Interviewer: The target is a TPR repeat-containing protein from Cytophagales: MSSSRIDQLQQFYQEDPTDPFNLYALALEQQKIDGQKAIELFTRLTKEHPEYIPTYYHLGRAYQDLGNRDQALKTFMAGIEQARRHSDLKALRELHAAHQDLLFDIE

The starting nanobody, numbered sequentially, is: QVQLQESGGGLVQPGGSLRLSCAASGSTSEIGILGWYRQAPGKQRELVAAIKRNGSKYYADSVKGRFTISRDNAKNTVYLQMNSLKPEDTAVYYCTALGGYFAADYWGQGTQVTVSS

Modelled complex:
Amino acid sequence: MSSSRIDQLQQFYQEDPTDPFNLYALALEQQKIDGQKAIELFTRLTKEHPEYIPTYYHLGRAYQDLGNRDQALKTFMAGIEQARRHSDLKALRELHAAHQDLLFDIE
Amino acid sequence: QVQLQESGGGLVQPGGSLRLSCAASGSTSEIGILGWYRQAPGKQRELVAAIKRNGSKYYADSVKGRFTISRDNAKNTVYLQMNSLKPEDTAVYYCTALGGYFAADYWGQGTQVTVSS
Repeated sequence: MSSSRIDQLQQFYQEDPTDPFNLYALALEQQKIDGQKAIELFTRLTKEHPEYIPTYYHLGRAYQDLGNRDQALKTFMAGIEQARRHSDLKALRELHAAHQDLLFDIE
Repeated sequence: QVQLQESGGGLVQPGGSLRLSCAASGSTSEIGILGWYRQAPGKQRELVAAIKRNGSKYYADSVKGRFTISRDNAKNTVYLQMNSLKPEDTAVYYCTALGGYFAADYWGQGTQVTVSS
């Protein structure tokens, strides 16, 4: 089931690697089964498409899910900077909330 | 925040045709991929077809040449034209959407397709 969907998303990515949505969609599907692989794909997105703001939310959450608090905080902050630079107020609000929730989480 | 509603299922004889529709509503501007899955009794859910916003399409090998996926962006609707139907195509067909800033997957409630003589 998920391998079949991964195959479909891989095909779409290979057909057009310049559209950040294609790699983003593949990374989201990988996150359901392999968090380390998802981090690799989202990290590639931050390098190839640093302006693709949704990446930072999901990469931060992937780090958080694996217990990597420091990287999650850094990632949310990078996303906040990109959202501010591009005047994406909705993204800014959501990334700020995720950052604050993690920053004050004493667990 | 996307709602999906399927329609067009029903009973048809082998060799017949059906057209499934799925209307998307809500935060639809961020949907990147619309698609169809199916689940036969006792089987795992399987991908049937998918279509990107730009029109690129994917088909499972079992339906290639018989099924056609299309979308109407003005109506936020995806279609699955199913021709040359076989008993093996009997399943609940689910519309799916992938996209949204924080969204993972959206799924419809499903529509039954039964191919029987």

Designer: All structures and binding outcomes here are computed predictions, and none has been measured.

Interviewer: The first round is Gly32Ala in CDR1, where the glycine only grazes target Phe21. Is binding predicted to stay unchanged?

Designer: No, predicted binding rises greatly, making this variant the incumbent, the design to beat. The alanine packs against Phe21, probably giving that ring a nonpolar partner while steadying the loop. Elsewhere, binder Lys52 gains a salt bridge to target Asp19.

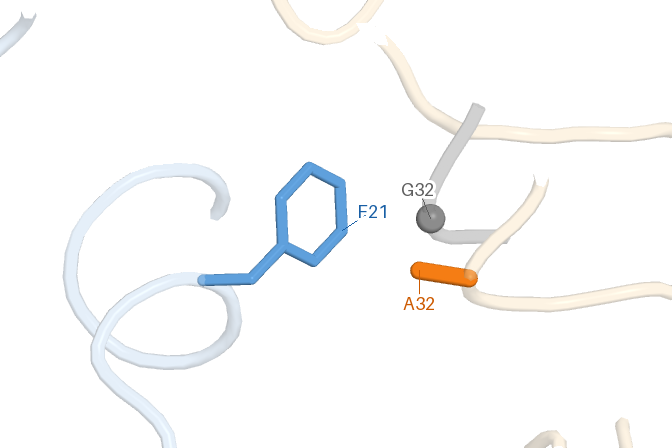
Gly32Ala beside target Phe21, with the old side chain gray, the new one orange and target residues blue. Here and below, any dashes link polar atoms that lie close in one sampled model; some don't hold up in repeat predictions, and the text doesn't count them.

Interviewer: In CDR2, Ser56 lightly brushes target Phe12 and Glu15. Does Ser56Ile show enhanced predicted affinity over the incumbent?

Designer: Yes, enhanced, and it is carried forward. Isoleucine packs against both residues and target Asp16, while binder Asn54 gains a hydrogen bond to Asp16. A larger hydrophobic side chain likely covers surface that serine leaves exposed.

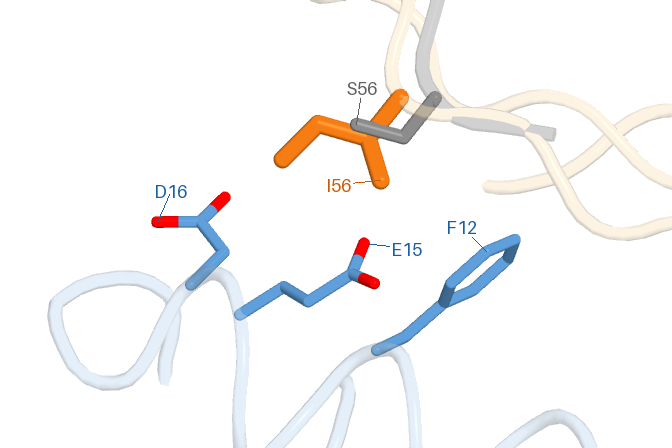
Ser56Ile with target Phe12, Glu15 and Asp16.

Interviewer: Tyr101 in CDR3 rests on target Pro54, and its backbone hydrogen-bonds to target Tyr24. Should Tyr101Gly be avoided?

Designer: Yes, predicted binding drops sharply. The backbone bond survives, but this position no longer touches Pro54. Binder Phe102 picks up that contact, apparently without making up for the missing ring and a more flexible loop.

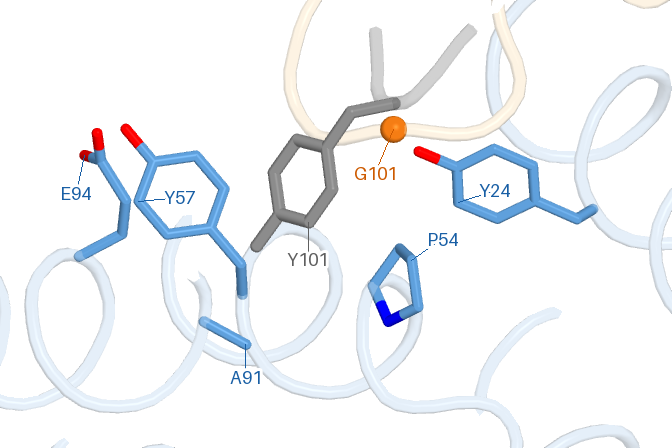
Tyr101Gly with target Tyr24, Pro54, Tyr57, Ala91 and Glu94.

Interviewer: Lys52 in CDR2 packs on the target's Phe12 and Asp16, forms salt bridges with Asp16 and Asp19, and hydrogen-bonds to Asn22. Is Lys52Arg likely to gain or lose affinity?

Designer: It is likely to lose a great deal. Arginine keeps both salt bridges but drops the Asn22 bond, and binder Ile56 loses touch with Asp16. Its broader tip may fit poorly here despite the matching charge.

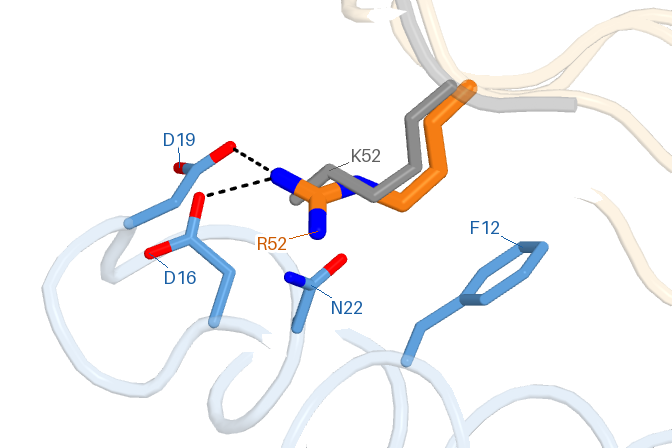
Lys52Arg with target Phe12, Asp16, Asp19 and Asn22.

Interviewer: Tyr58, at the edge of CDR2, lies against target Ser3, Gln8, Gln11 and Phe12, and hydrogen-bonds to Ser3. Does Tyr58Pro leave modelled binding unchanged?

Designer: No, it falls steeply, and no reliable bound arrangement emerges. Proline removes the aromatic ring and a backbone hydrogen-bond donor, so it may both strip the contact surface and distort the strand.

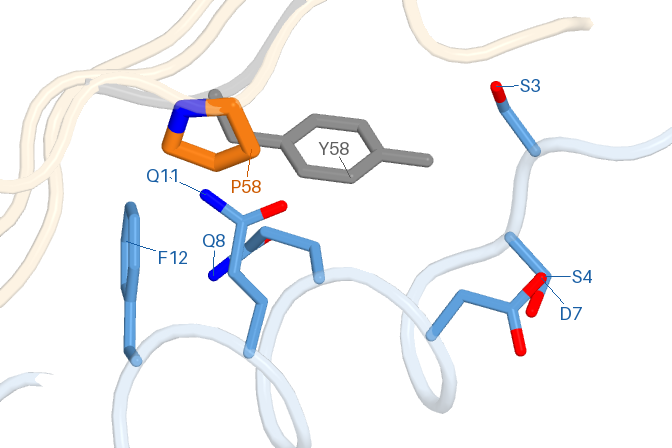
Tyr58Pro laid onto the earlier design's pose, with target Ser3, Gln8, Gln11 and Phe12.

Interviewer: Next come Ile56Leu and Gly100Lys together. Ile56 touches target Phe12, Glu15 and Asp16, while Gly100 in CDR3 skims target Phe21 and Tyr24. Is predicted affinity enhanced?

Designer: No, diminished. Leucine keeps Phe12 and Glu15 but not Asp16. Lysine packs on Phe21, while binder Tyr101 loses target Pro54. CDR3 may be displaced, though this round cannot separate the two substitutions.

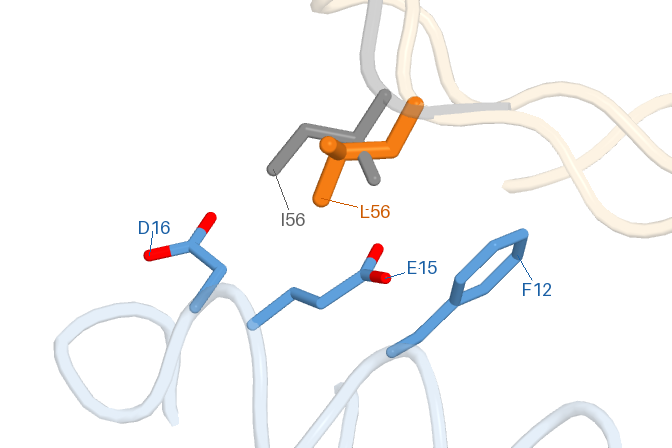
Ile56Leu with target Phe12, Glu15 and Asp16.

Interviewer: Lys52Ala is paired with Phe102Tyr. The lysine holds target Phe12, Asp16, Asp19 and Asn22, and Phe102 in CDR3 packs on target His58. Should this pair be avoided?

Designer: No, it boosts predicted binding and becomes the incumbent. Ala52 retains only Phe12, while Tyr102 trades His58 for a hydrogen bond to target Glu94. Neither substitution can take the credit alone, but the lysine's salt bridges appear dispensable, perhaps because they barely repay the cost of shedding water.

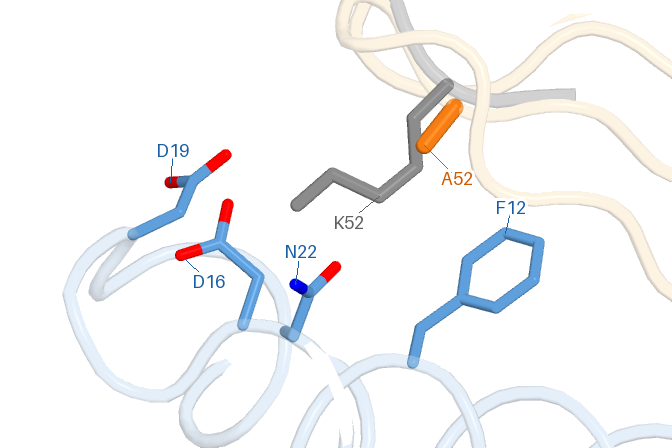
Lys52Ala with target Phe12, Asp16, Asp19 and Asn22.

Interviewer: Ala50 in CDR2 sits against target Gln8 and Phe12. Assess whether Ala50Phe is likely to gain or lose affinity.

Designer: A large loss is likely. The ring also reaches target Arg5 and Leu9, but the nanobody shifts. Binder Ile33 loses target Phe12 and Phe21, and framework Tyr37 loses its hydrogen bond to Arg5. There seems to be too little room against this helix.

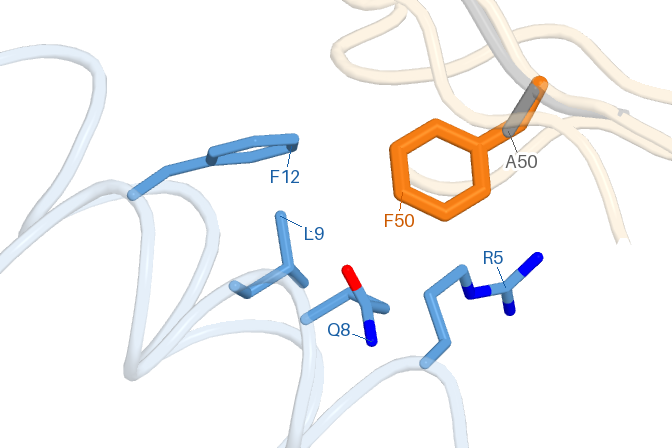
Ala50Phe with target Arg5, Gln8, Leu9 and Phe12, the old binder laid onto the new pose.

Interviewer: Binder Tyr58 now packs on target Gln8 and Phe12. Does Tyr58His leave predicted binding unchanged?

Designer: Yes, essentially unchanged, so the incumbent keeps tyrosine. Histidine preserves both contacts and adds a hydrogen bond to target Gln11. A smaller flat ring can apparently do the same job.

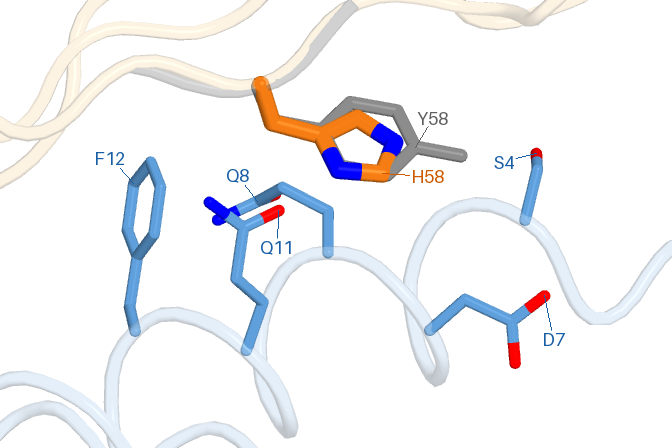
Tyr58His with target Gln8, Gln11 and Phe12.

Interviewer: Gly99 in CDR3 makes only glancing contact with target Phe21. Does Gly99Leu improve on the incumbent's computed affinity?

Designer: No, it is diminished. Leucine hardly reaches Phe21 either, so the contacts don't explain the loss. The loop may need a backbone shape that glycine adopts more easily.

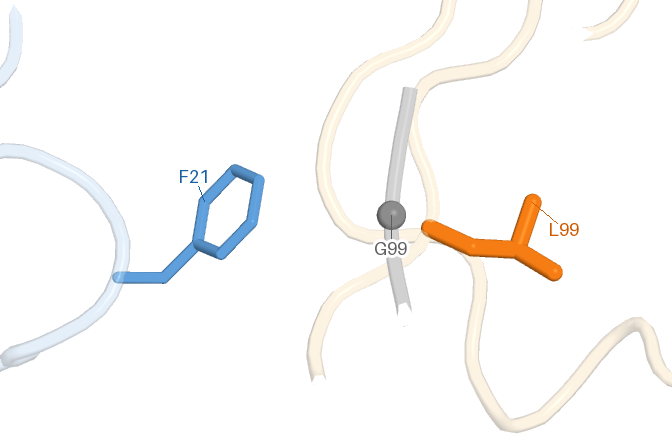
Gly99Leu beside target Phe21.

Interviewer: This round combines Ile33Leu and Tyr58Trp. Ile33 in CDR1 packs on target Phe12 and Phe21, and Tyr58 on target Gln8 and Phe12. Should the combination be avoided?

Designer: Yes, predicted binding drops. All those contacts persist, and tryptophan adds target Gln11, so no missing contact accounts for it. Either the leucine's different branching or the larger ring could fit less well.

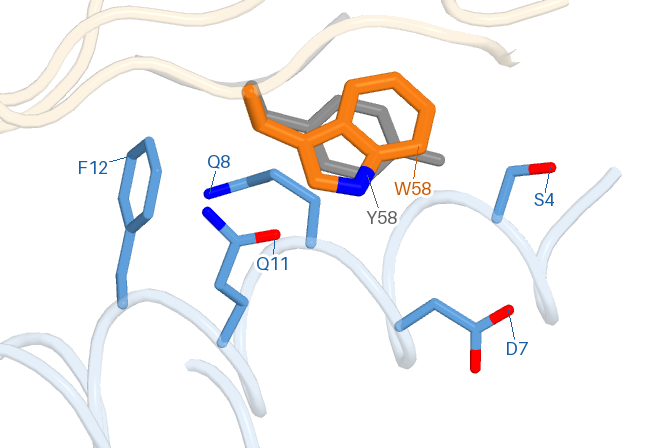
Tyr58Trp with target Gln8, Gln11 and Phe12.

Interviewer: Back at Gly99, with its faint touch on target Phe21, is Gly99Thr likely to gain or lose affinity?

Designer: Likely to lose it. Threonine adds no real packing, and binder Ala103 comes away from Phe21. With leucine also unfavorable, the inference is that this part of the loop prefers no side chain.

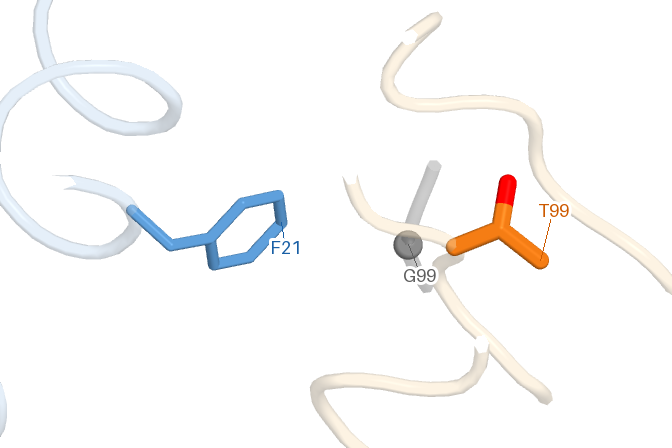
Gly99Thr beside target Phe21.

Interviewer: Now Ile56Leu comes with Tyr101Trp. Ile56 contacts target Phe12 and Glu15. Tyr101 packs on target Pro54 and Ala91, and hydrogen-bonds to target Glu94 and, through its backbone, Tyr24. Is predicted binding unchanged?

Designer: Yes, about the same, and the incumbent stays. Leucine keeps both contacts. Tryptophan retains Pro54, Ala91 and the Tyr24 bond, packs on Glu94 instead of bonding to it, and adds packing on target Tyr57 and a backbone bond to target His58. Both substitutions may be tolerated, or their effects may cancel.

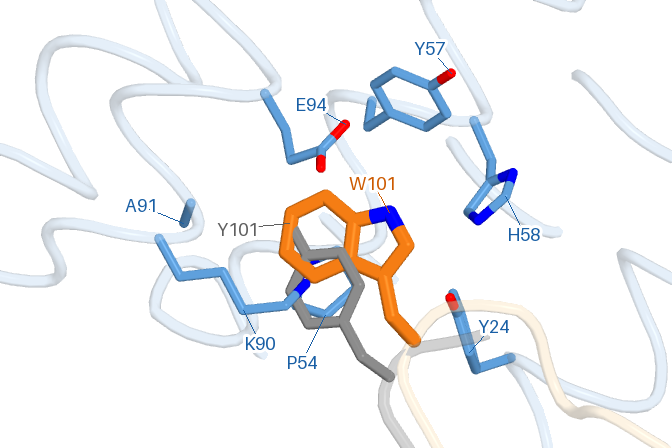
Tyr101Trp with target Tyr24, Pro54, Tyr57, His58, Ala91 and Glu94.

Interviewer: Ile33Val is joined by Ala52Val. Both existing residues touch target Phe12, and Ile33 also meets target Phe21. Does this variant show enhanced predicted affinity?

Designer: No, it is greatly diminished, with no trustworthy pose to read contacts from. Shortening residue 33 might leave a gap, or branching at 52 might crowd Phe12, but neither is isolated.

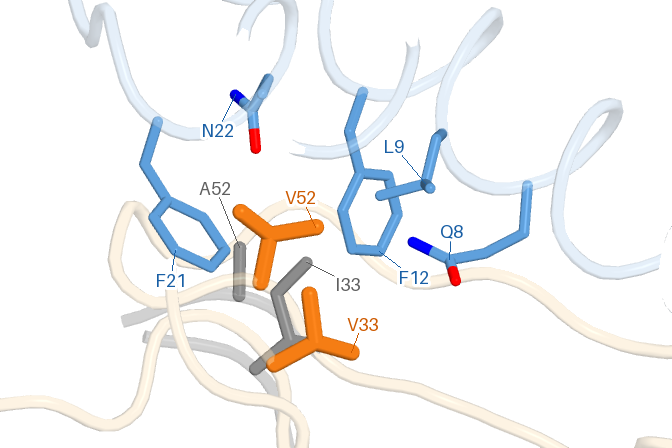
Ile33Val and Ala52Val laid onto the earlier design's pose, with target Phe12, Phe21 and Asn22.

Interviewer: Gly100 sits loosely beside target Phe21 and Tyr24. Should Gly100Leu be avoided?

Designer: Yes, modelled binding drops. Leucine packs on Phe21, but binder Tyr101 loses both target Pro54 and its backbone bond to Tyr24. The Pro54 contact also vanishes in the round with lysine here, suggesting that a bulky residue at 100 pushes its neighbor out of place.

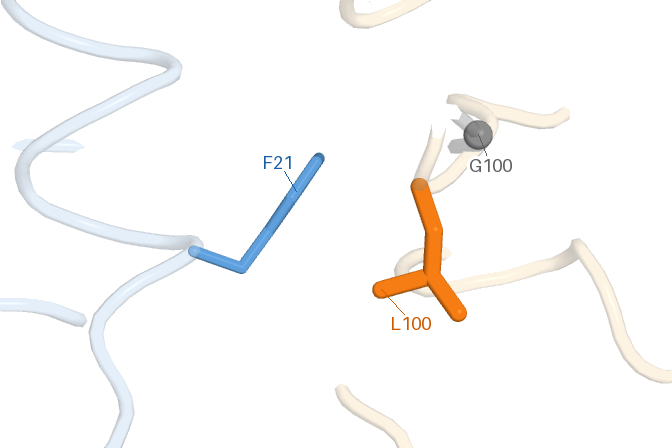
Gly100Leu beside target Phe21.

Interviewer: Take Ala50 again, against target Gln8 and Phe12. Is Ala50Met likely to gain or lose affinity?

Designer: It is likely to lose heavily. Methionine keeps both contacts, but two hydrogen bonds disappear: binder Tyr37 to target Arg5, and the backbone of binder Lys57 to target Gln11. As with phenylalanine, extra bulk probably pries the surfaces apart.

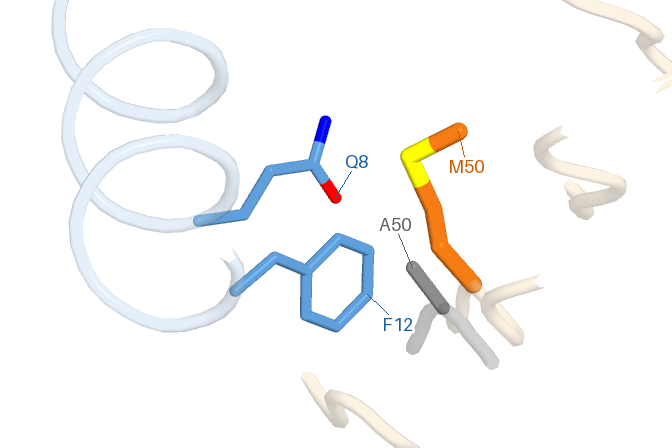
Ala50Met with target Gln8 and Phe12.

Interviewer: Which design comes out best overall?

Designer: The one carrying Gly32Ala, Lys52Ala, Ser56Ile and Phe102Tyr. It is predicted to bind far better than the start, with a confidently modelled interface: QVQLQESGGGLVQPGGSLRLSCAASGSTSEIAILGWYRQAPGKQRELVAAIARNGIKYYADSVKGRFTISRDNAKNTVYLQMNSLKPEDTAVYYCTALGGYYAADYWGQGTQVTVSS

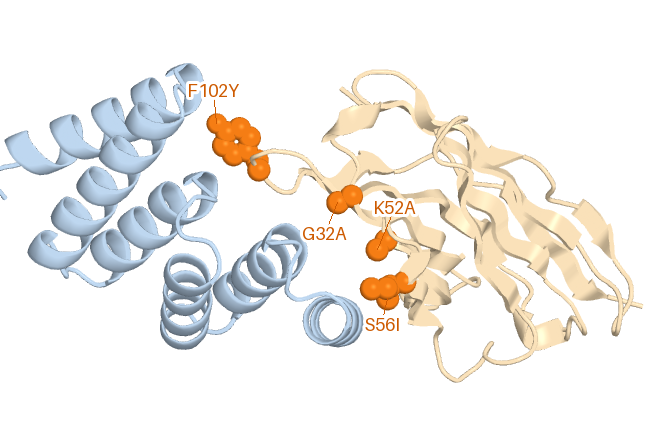
The final complex, with the target pale blue, the binder pale orange and side chains that differ from the start as orange spheres.

Interviewer: What does this target want from a binder?

Designer: The predictions favor close nonpolar packing around two of its helical residues, Phe12 and Phe21. Binder Ala32 meets Phe21, Ile33 spans both, and Ala50, Ala52 and Ile56 gather around Phe12. Position 50 needs to stay small, whereas 56 benefits from hydrophobic bulk. Position 58 suits a flat ring, tyrosine or histidine, against target Gln8 and Phe12.

In CDR3, they favor glycines at 99 and 100, followed by a large aromatic at 101 that rests on target Pro54 with its backbone bonded to target Tyr24. Tyrosines at 101 and 102 both hydrogen-bond to target Glu94, although Tyr102 and Ala52 are supported only as a pair. Binder Tyr37 and Asp105 supply polar partners for target Arg5.

The predictions argue against bulk at binder positions 50, 99 and 100, arginine at 52, proline at 58, glycine at 101, and valines at 33 and 52 together. On this surface, an added contact seems to help only when it leaves the neighboring ones well seated.